A binder for the C-terminal domain of a minichromosome maintenance (MCM) protein from Thermoprotei faced a mixed surface at this site: a largely helical patch where leucine, alanine and valine lay among acidic and other polar side chains. It had to cover the nonpolar parts while leaving the charged groups either a partner or access to water.

The target sequence: MEEAVELARSELENFLATRVSRRYRLVLKLLAQGVREWGRLKRALEDAEGRELSDRVLHEILHQLRNHSIVDEENNFTDPVVRRAALRL

The starting design, a 92-residue minibinder: SPDPAARREAEERLARAVAYFLRRTRGRPPEAQPNLSQVLFQKAERLLGGELGPEELVPLVVRLLRRNGASEREVERYRRNVEEALARRAAQ

This is the structural model for those sequences.
């Protein structure tokens, strides 16, 4: 495994350790696969949990990803190595 | 005793990890940096810890940080974060 991808994986795991990991992992994988639209992300989260979720849930997830420079304001990964690590979550 | 070619290869792998570290820390709040500093140091330990203790590894990582364009402020922040982490380990 390339050294940078291994560090990116460690960075993501540290980020996940203090959060609702299941939701964050799903959103990170979807974003890495190119699913960036709000409606698609929201529907995928609700399908995984078997219930409707408030908009605040996805807003908080994306806010945290942006605040940690994992994605930009358009939900693209800021670093392609981090995207590669996210695909493996 | 270690093979000089293997040592050079380990240092090259560490240098690539240092480049990633600098790229990521400049885009994030300072509060997130202690975890990444520790991750980088643990990588140095995995690559070279069989030959080098912390007293030798910290200066090596610092040297690689400077080679990759780190400012003195970035170097000092890294050193402080790692030294605090090592102090916590020693206290356990």
């Amino acid at each position: 495994m390339e050294e940078a991808v291994e560090l990116a994986r460690s960075e993501l795991e540290n980020f996940l350790a203090t959060r609702v990991s299941r939701r964050y992992r799903l959103v990170l994988k979807l974003l890495a696969q190119g699913v960036r639209e709000w409606g698609r992300l929201k529907r995928a989260l609700e399908d995984a949990e078997g219930r409707e979720l408030s908009d605040r849930v996805l807003h908080e997830i994306l806010h945290q990803l942006r605040n940690h420079s994992i994605v930009d304001e358009e939900n693209n990964f800021t670093d392609p190595v981090v995207r590669r690590a996210a695909l493996r979550l | 005793s270690p093979d000089p070619a293997a040592r050079r290869e380990a240092e090259e792998r560490l240098a690539r990890a240092v480049a990633y570290f600098l790229r990521r820390t400049r885009g994030r709040p300072p509060e997130a940096q202690p975890n990444l500093s520790q991750v980088l140091f643990q990588k140095a330990e995995r690559l070279l810890g069989g030959e080098l203790g912390p007293e030798e590894l910290v200066p090596l990582v610092v040297r690689l940080l400077r080679r990759n364009g780190a400012s003195e402020r970035e170097v000092e922040r890294y050193r402080r974060n790692v030294e605090e982490a090592l102090a916590r380990r020693a206290a356990q």

Every structure and binding change described here came from a computational prediction, and none was measured.

At the start, the binder's first helix laid Tyr20 against target Ala4, Leu7, Ala8 and Val81, while its Arg13, Arg23 and Arg24 paired with target Glu3, Asp79 and Glu11, respectively. The second helix ran along the target from Glu3 to Glu11.

The first variant, Lys43→Gln in the binder's second helix, was predicted to be strongly advantageous. Lysine had lain against target Glu3 and Leu7 and formed a salt bridge with Glu3, whereas glutamine rested on Glu3 and Glu6. Binder Phe21 also reached Leu7, and binder Asn35 gained a hydrogen bond to target Ser10. Removing the long lysine may have let the helices settle better. This became the best design so far.

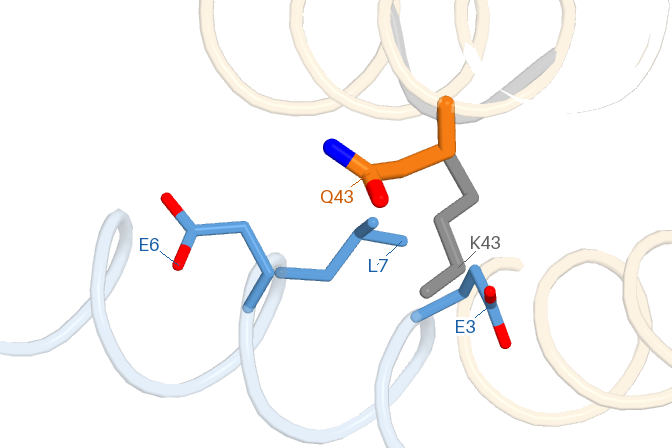
Lys43→Gln near target Glu3, Glu6 and Leu7, with the old binder laid onto the new pose and, as in all close-ups, the old side chain gray, the new one orange and target residues blue. These views use one predicted model apiece and draw its polar contacts as dashes; the text goes by what most predictions agree on, which may be fewer bonds.

Arg23→Glu, in the first helix, was predicted to be severely damaging. The arginine had formed a salt bridge with target Asp79, and with glutamate no reliable binding arrangement emerged. Repulsion between the acids was a likely cause, and arginine was retained.

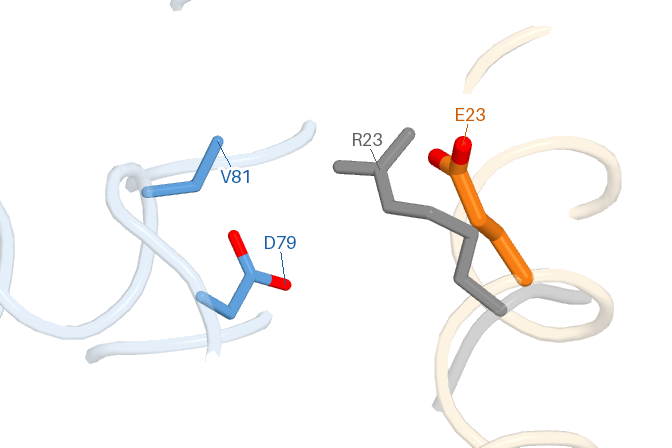
Arg23→Glu beside target Asp79 and Val81.

Phe21→Tyr/Arg28→Tyr was predicted to be damaging. In the first helix, Tyr21 only grazed the target Leu7 that phenylalanine had covered. In the following loop, Tyr28 offered target Glu11 a hydrogen bond in place of arginine's salt bridge. Either change could have been responsible, and neither was kept.

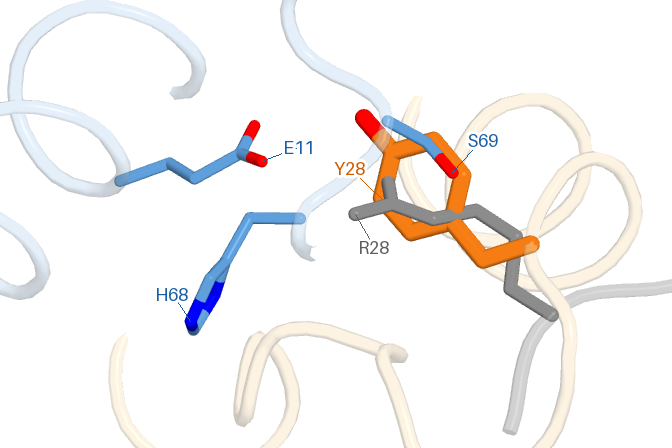
Arg28→Tyr near target Glu11, His68 and Ser69, with the old binder laid onto the new pose.

For Val39→Ala, in the second helix, the prediction was strongly advantageous. Valine had touched target Glu6, Leu7 and Ser10, and alanine met Leu7, Ser10 and Glu11 as the binder shifted. Binder Tyr20 traded its hydrogen bond to Glu11 for one to target Asp79, with which binder Arg24 gained a salt bridge. The smaller side chain probably allowed a closer seating, and the swap was carried forward.

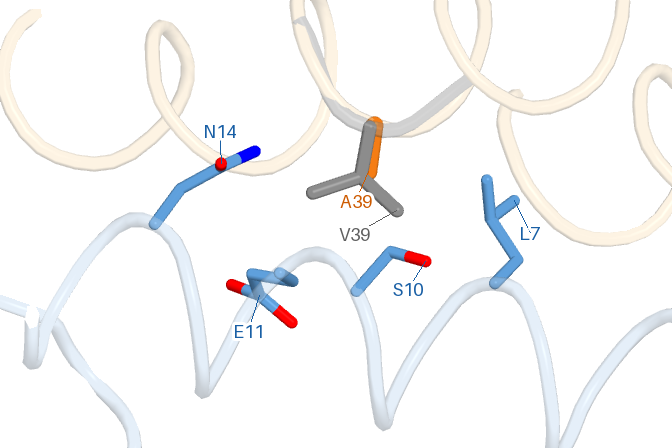
Val39→Ala among target Leu7, Ser10, Glu11 and Asn14, with the old binder laid onto the new pose.

A heavily damaging effect was predicted for Ala32→Val/Gln42→Leu, both in the second helix. Alanine had sat against target His68, but valine only brushed it. Leucine could not reproduce glutamine's hydrogen bond to target Asn14, and binder Tyr20 and Arg24 lost their bonds to Asp79. Crowding, the missing polar group or both may have been to blame. The pair was dropped.

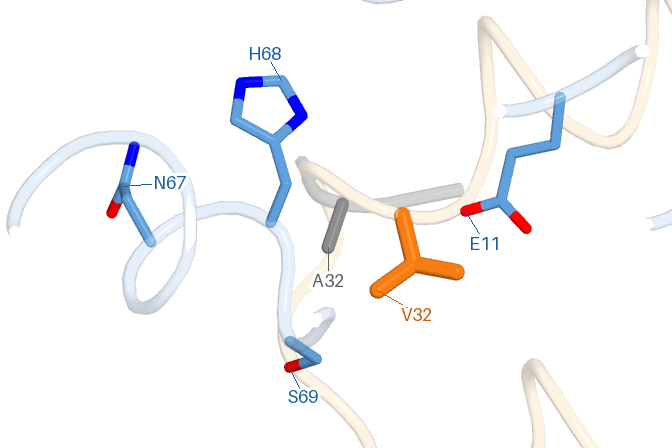
Ala32→Val near target Glu11, Asn67, His68 and Ser69.

Arg16→Gly/Arg46→Tyr was predicted to be damaging and was set aside. Arg16, in the first helix, had paired with target Glu3, while Arg46, in the second, had paired with Glu6 and hydrogen-bonded to Ser10. Neither replacement held a lasting contact. Losing positive charge beside these acids was a plausible cost, though glycine can also destabilize a helix.

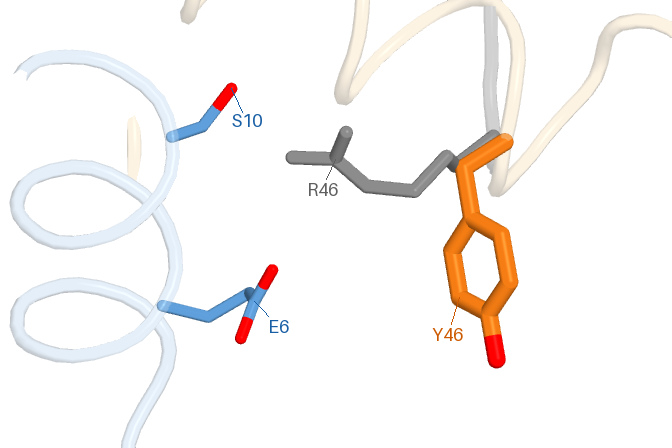
Arg46→Tyr near target Glu6 and Ser10.

The second-helix swap Leu40→His was predicted to be severely damaging. Leucine had rested on target Leu7, and the histidine variant could not be placed on the target with confidence. A polar ring presumably suited this hydrophobic spot poorly, so leucine stayed.

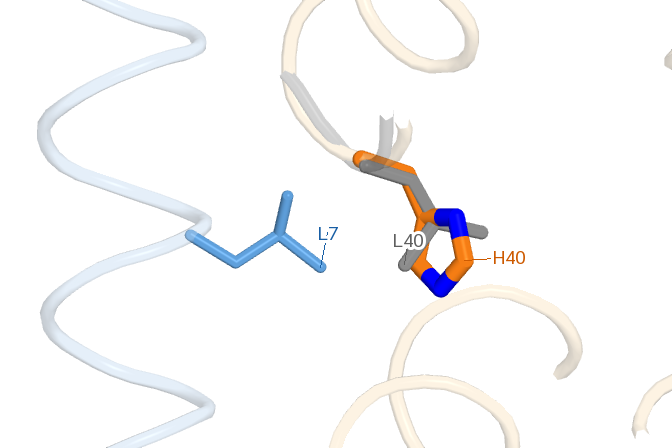
Leu40→His beside target Leu7.

Pro34→Tyr, early in the second helix, was predicted to be advantageous. Neither residue touched the target consistently. Elsewhere, binder Glu31 settled against target His68, and binder Gln43 gained a hydrogen bond to the Glu3 backbone. The benefit seemed indirect, perhaps a change in the helix once proline was gone. This variant became the best design so far.

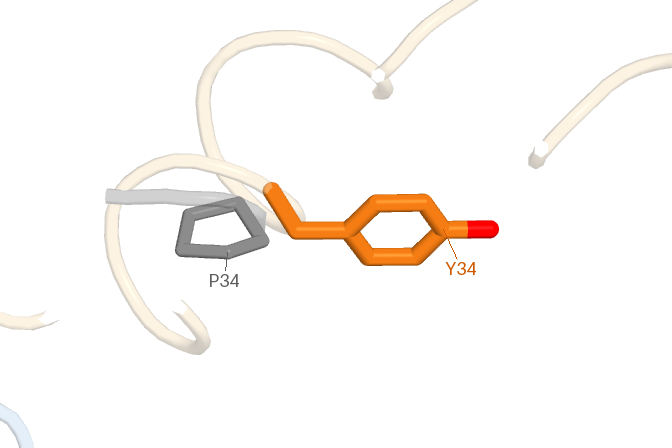
Pro34→Tyr, with no target residue close enough to draw.

At the start of the same helix, Glu31→Lys was predicted to be damaging. Glutamate had formed a salt bridge with target Arg19 and a hydrogen bond with His68, but lysine merely leaned on His68. This corner of the target appeared to prefer an acid, and glutamate remained.

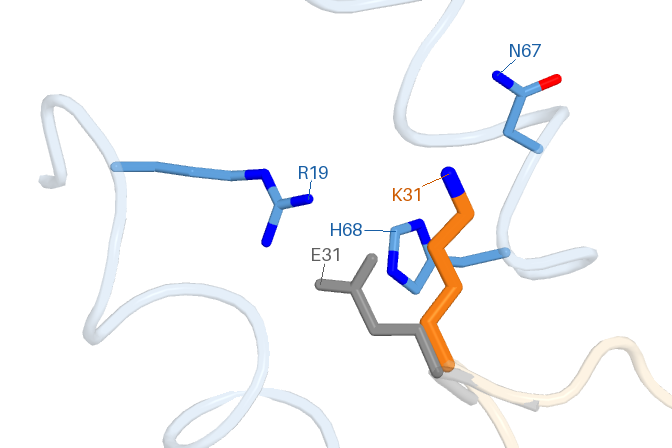
Glu31→Lys near target Arg19, Asn67 and His68.

Glu84→Arg, in the fourth helix, was predicted to be tolerated. Neither side chain engaged the target, which probably explained why reversing the charge mattered so little. The swap was not adopted.

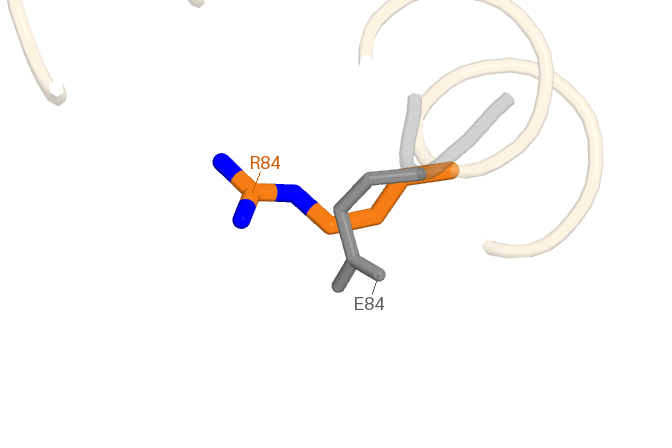
Glu84→Arg, with no target residue near enough to show.

Next door, Glu83→Arg was also tolerated in the prediction. This position likewise made no steady contact before or after, and the best design so far stood.

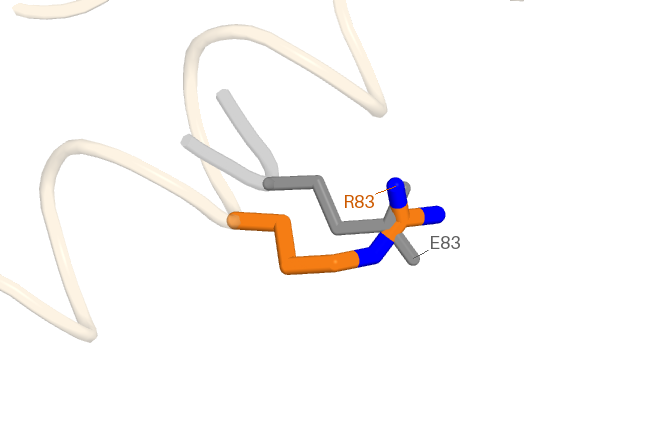
Glu83→Arg, with no target residue in drawing range.

Leu40→Phe was predicted to be damaging. Phenylalanine still lay against target Leu7, but binder Tyr20 and Arg24 lost their bonds to Asp79, despite new first-helix contacts with Glu3 and Ala8. Together with the histidine result, this suggested that shape mattered as well as hydrophobicity. Leucine was kept.

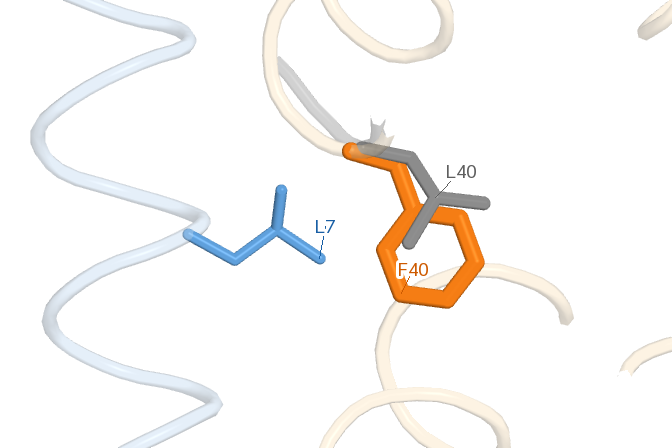
Leu40→Phe beside target Leu7.

With Ala39→Lys, the predicted effect was damaging. Alanine had been touching target Ser10 and Glu11, whereas lysine lay on Leu7 and Ser10 and formed no salt bridge. The binder shifted, returning its Tyr20 to Glu11 and breaking the bonds from its Tyr20 and Arg24 to Asp79. This largely undid the rearrangement that alanine had brought, consistent with a shortage of room, and alanine stayed.

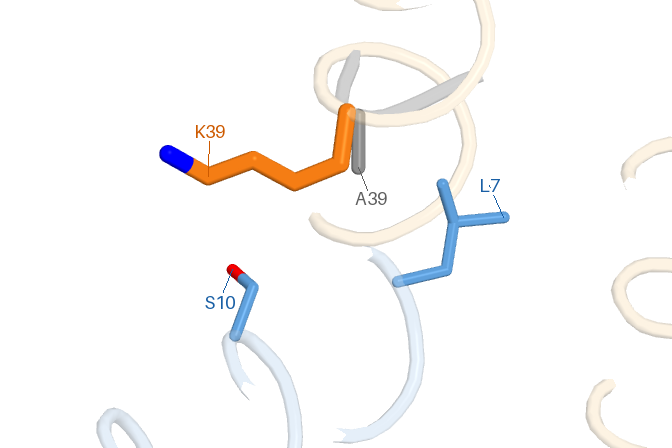
Ala39→Lys near target Leu7 and Ser10, with the old binder laid onto the new pose.

Gln43→Gly was predicted to be tolerated. Glutamine's hydrogen bond to the target Glu3 backbone disappeared, and glycine supplied nothing in its place. The earlier gain at this position therefore probably owed more to removing lysine than to adding glutamine. With no improvement on offer, glutamine remained.

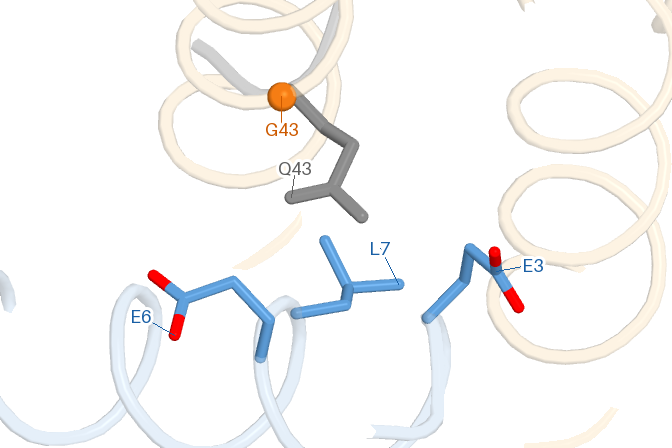
Gln43→Gly near target Glu3, Glu6 and Leu7.

Leu36→Met, in the second helix, was predicted to be tolerated but was not taken up. Both side chains lay against target Leu7 and Glu11, so a flexible nonpolar residue of similar size apparently did the same job.

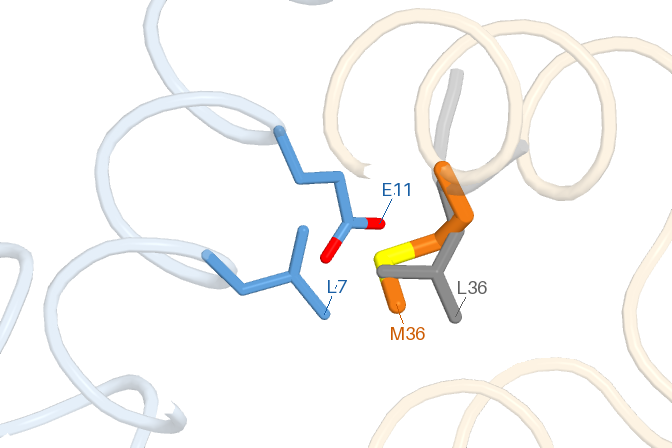
Leu36→Met beside target Leu7 and Glu11.

Arg28→Glu/Glu31→Leu was predicted to be severely damaging. Binder Arg28 had paired with target Glu11 and hydrogen-bonded to the His68 backbone, while Glu28 bonded only to Ser69. Leu31 still touched His68 but gave up the hydrogen bond to it and the salt bridge with target Arg19. An acid near Glu11 and the loss of one near Arg19 could each have hurt. Both swaps were discarded.

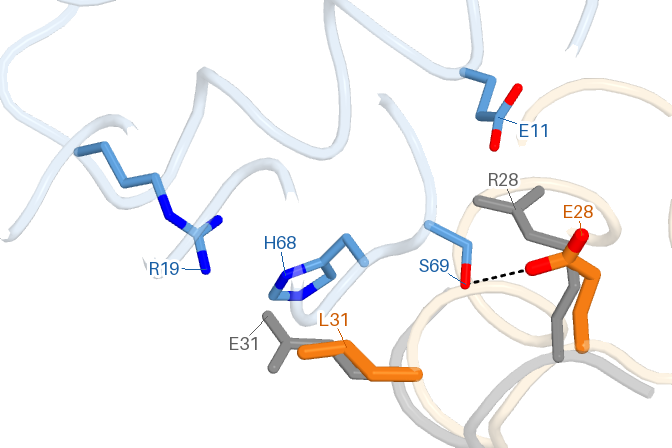
Arg28→Glu/Glu31→Leu among target Glu11, Arg19, His68 and Ser69.

The prediction for Arg28→Leu/Glu76→Arg was advantageous. Leu28 gave up arginine's bonds and only skimmed target Glu11, His68 and Ser69, but binder Pro29 came to rest on His68 and binder Arg24 on Asp79. Position 76, in the fourth helix, made no steady contact in either form. The loop may have fitted better, or the new arginine may have suited the acidic target from a distance, but the swaps were not tested apart. Both were carried forward.

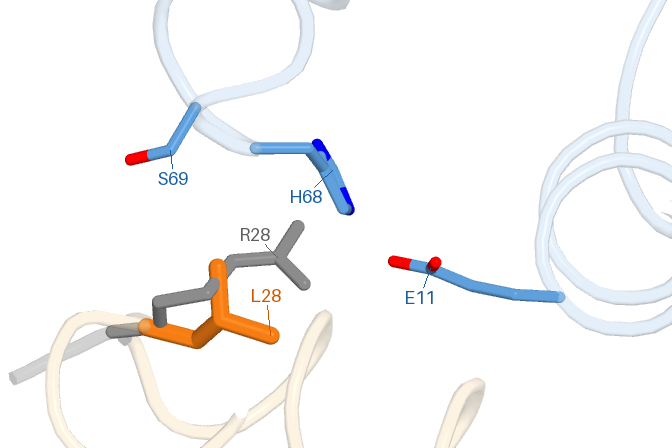
Arg28→Leu near target Glu11, His68 and Ser69.

Pro2→Ser, in the binder's N-terminal loop, was predicted to be tolerated. Neither residue had a lasting contact with the target. Binder Glu31 lost its salt bridge with target Arg19, a distant change with no evident explanation. Proline was retained.

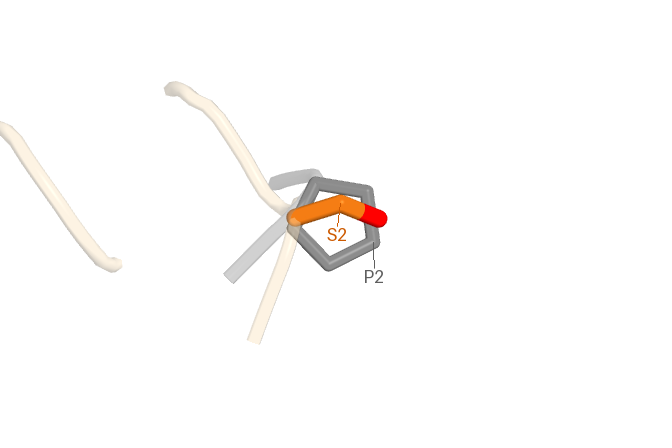
Pro2→Ser, with no target residue close enough to appear.

The best design overall carried Arg28→Leu/Pro34→Tyr/Val39→Ala/Lys43→Gln/Glu76→Arg. It was predicted to bind far better than the starting design, with a confidently modelled interface.

Its sequence: SPDPAARREAEERLARAVAYFLRRTRGLPPEAQYNLSQALFQQAERLLGGELGPEELVPLVVRLLRRNGASEREVRRYRRNVEEALARRAAQ

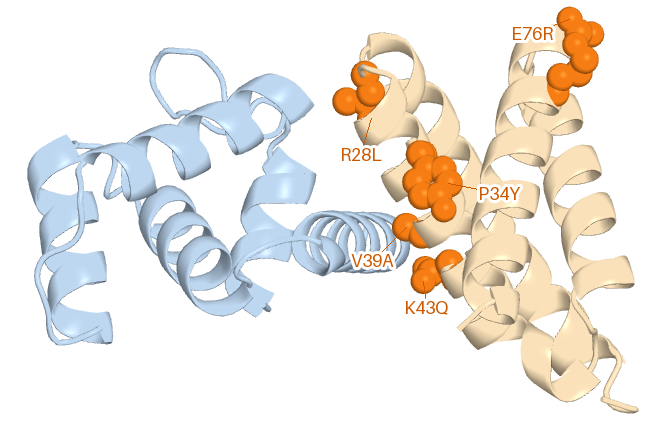
The final complex, with the target pale blue, the binder pale orange and the side chains that differ from the start as orange spheres.

For this target, the predictions favored a close nonpolar fit around its Leu7, supplied by binder Tyr20, leucine or methionine at 36, leucine at 40 and a small alanine at 39. Around that center they favored matched polar groups: binder arginines at 13, 24 and 46 facing target Glu3, Glu11, Asp79 and Glu6, the Tyr20 hydroxyl bonded to Asp79, and binder Glu31 facing Arg19 and His68. Binder Ala32 against His68 and Gln42 bonded to Asn14 also appeared worth keeping, although they were only changed together.

The predictions disfavored bulk at binder position 39, histidine or phenylalanine at 40, an acid at 23 and lysine at 31 or 43. Tyrosine was preferred to proline at 34, even without touching the target. Not every salt bridge was needed, since designs that gave up those at 43 and 28 were predicted to bind better, suggesting that a charge pair helped only when the surrounding helices could still seat well.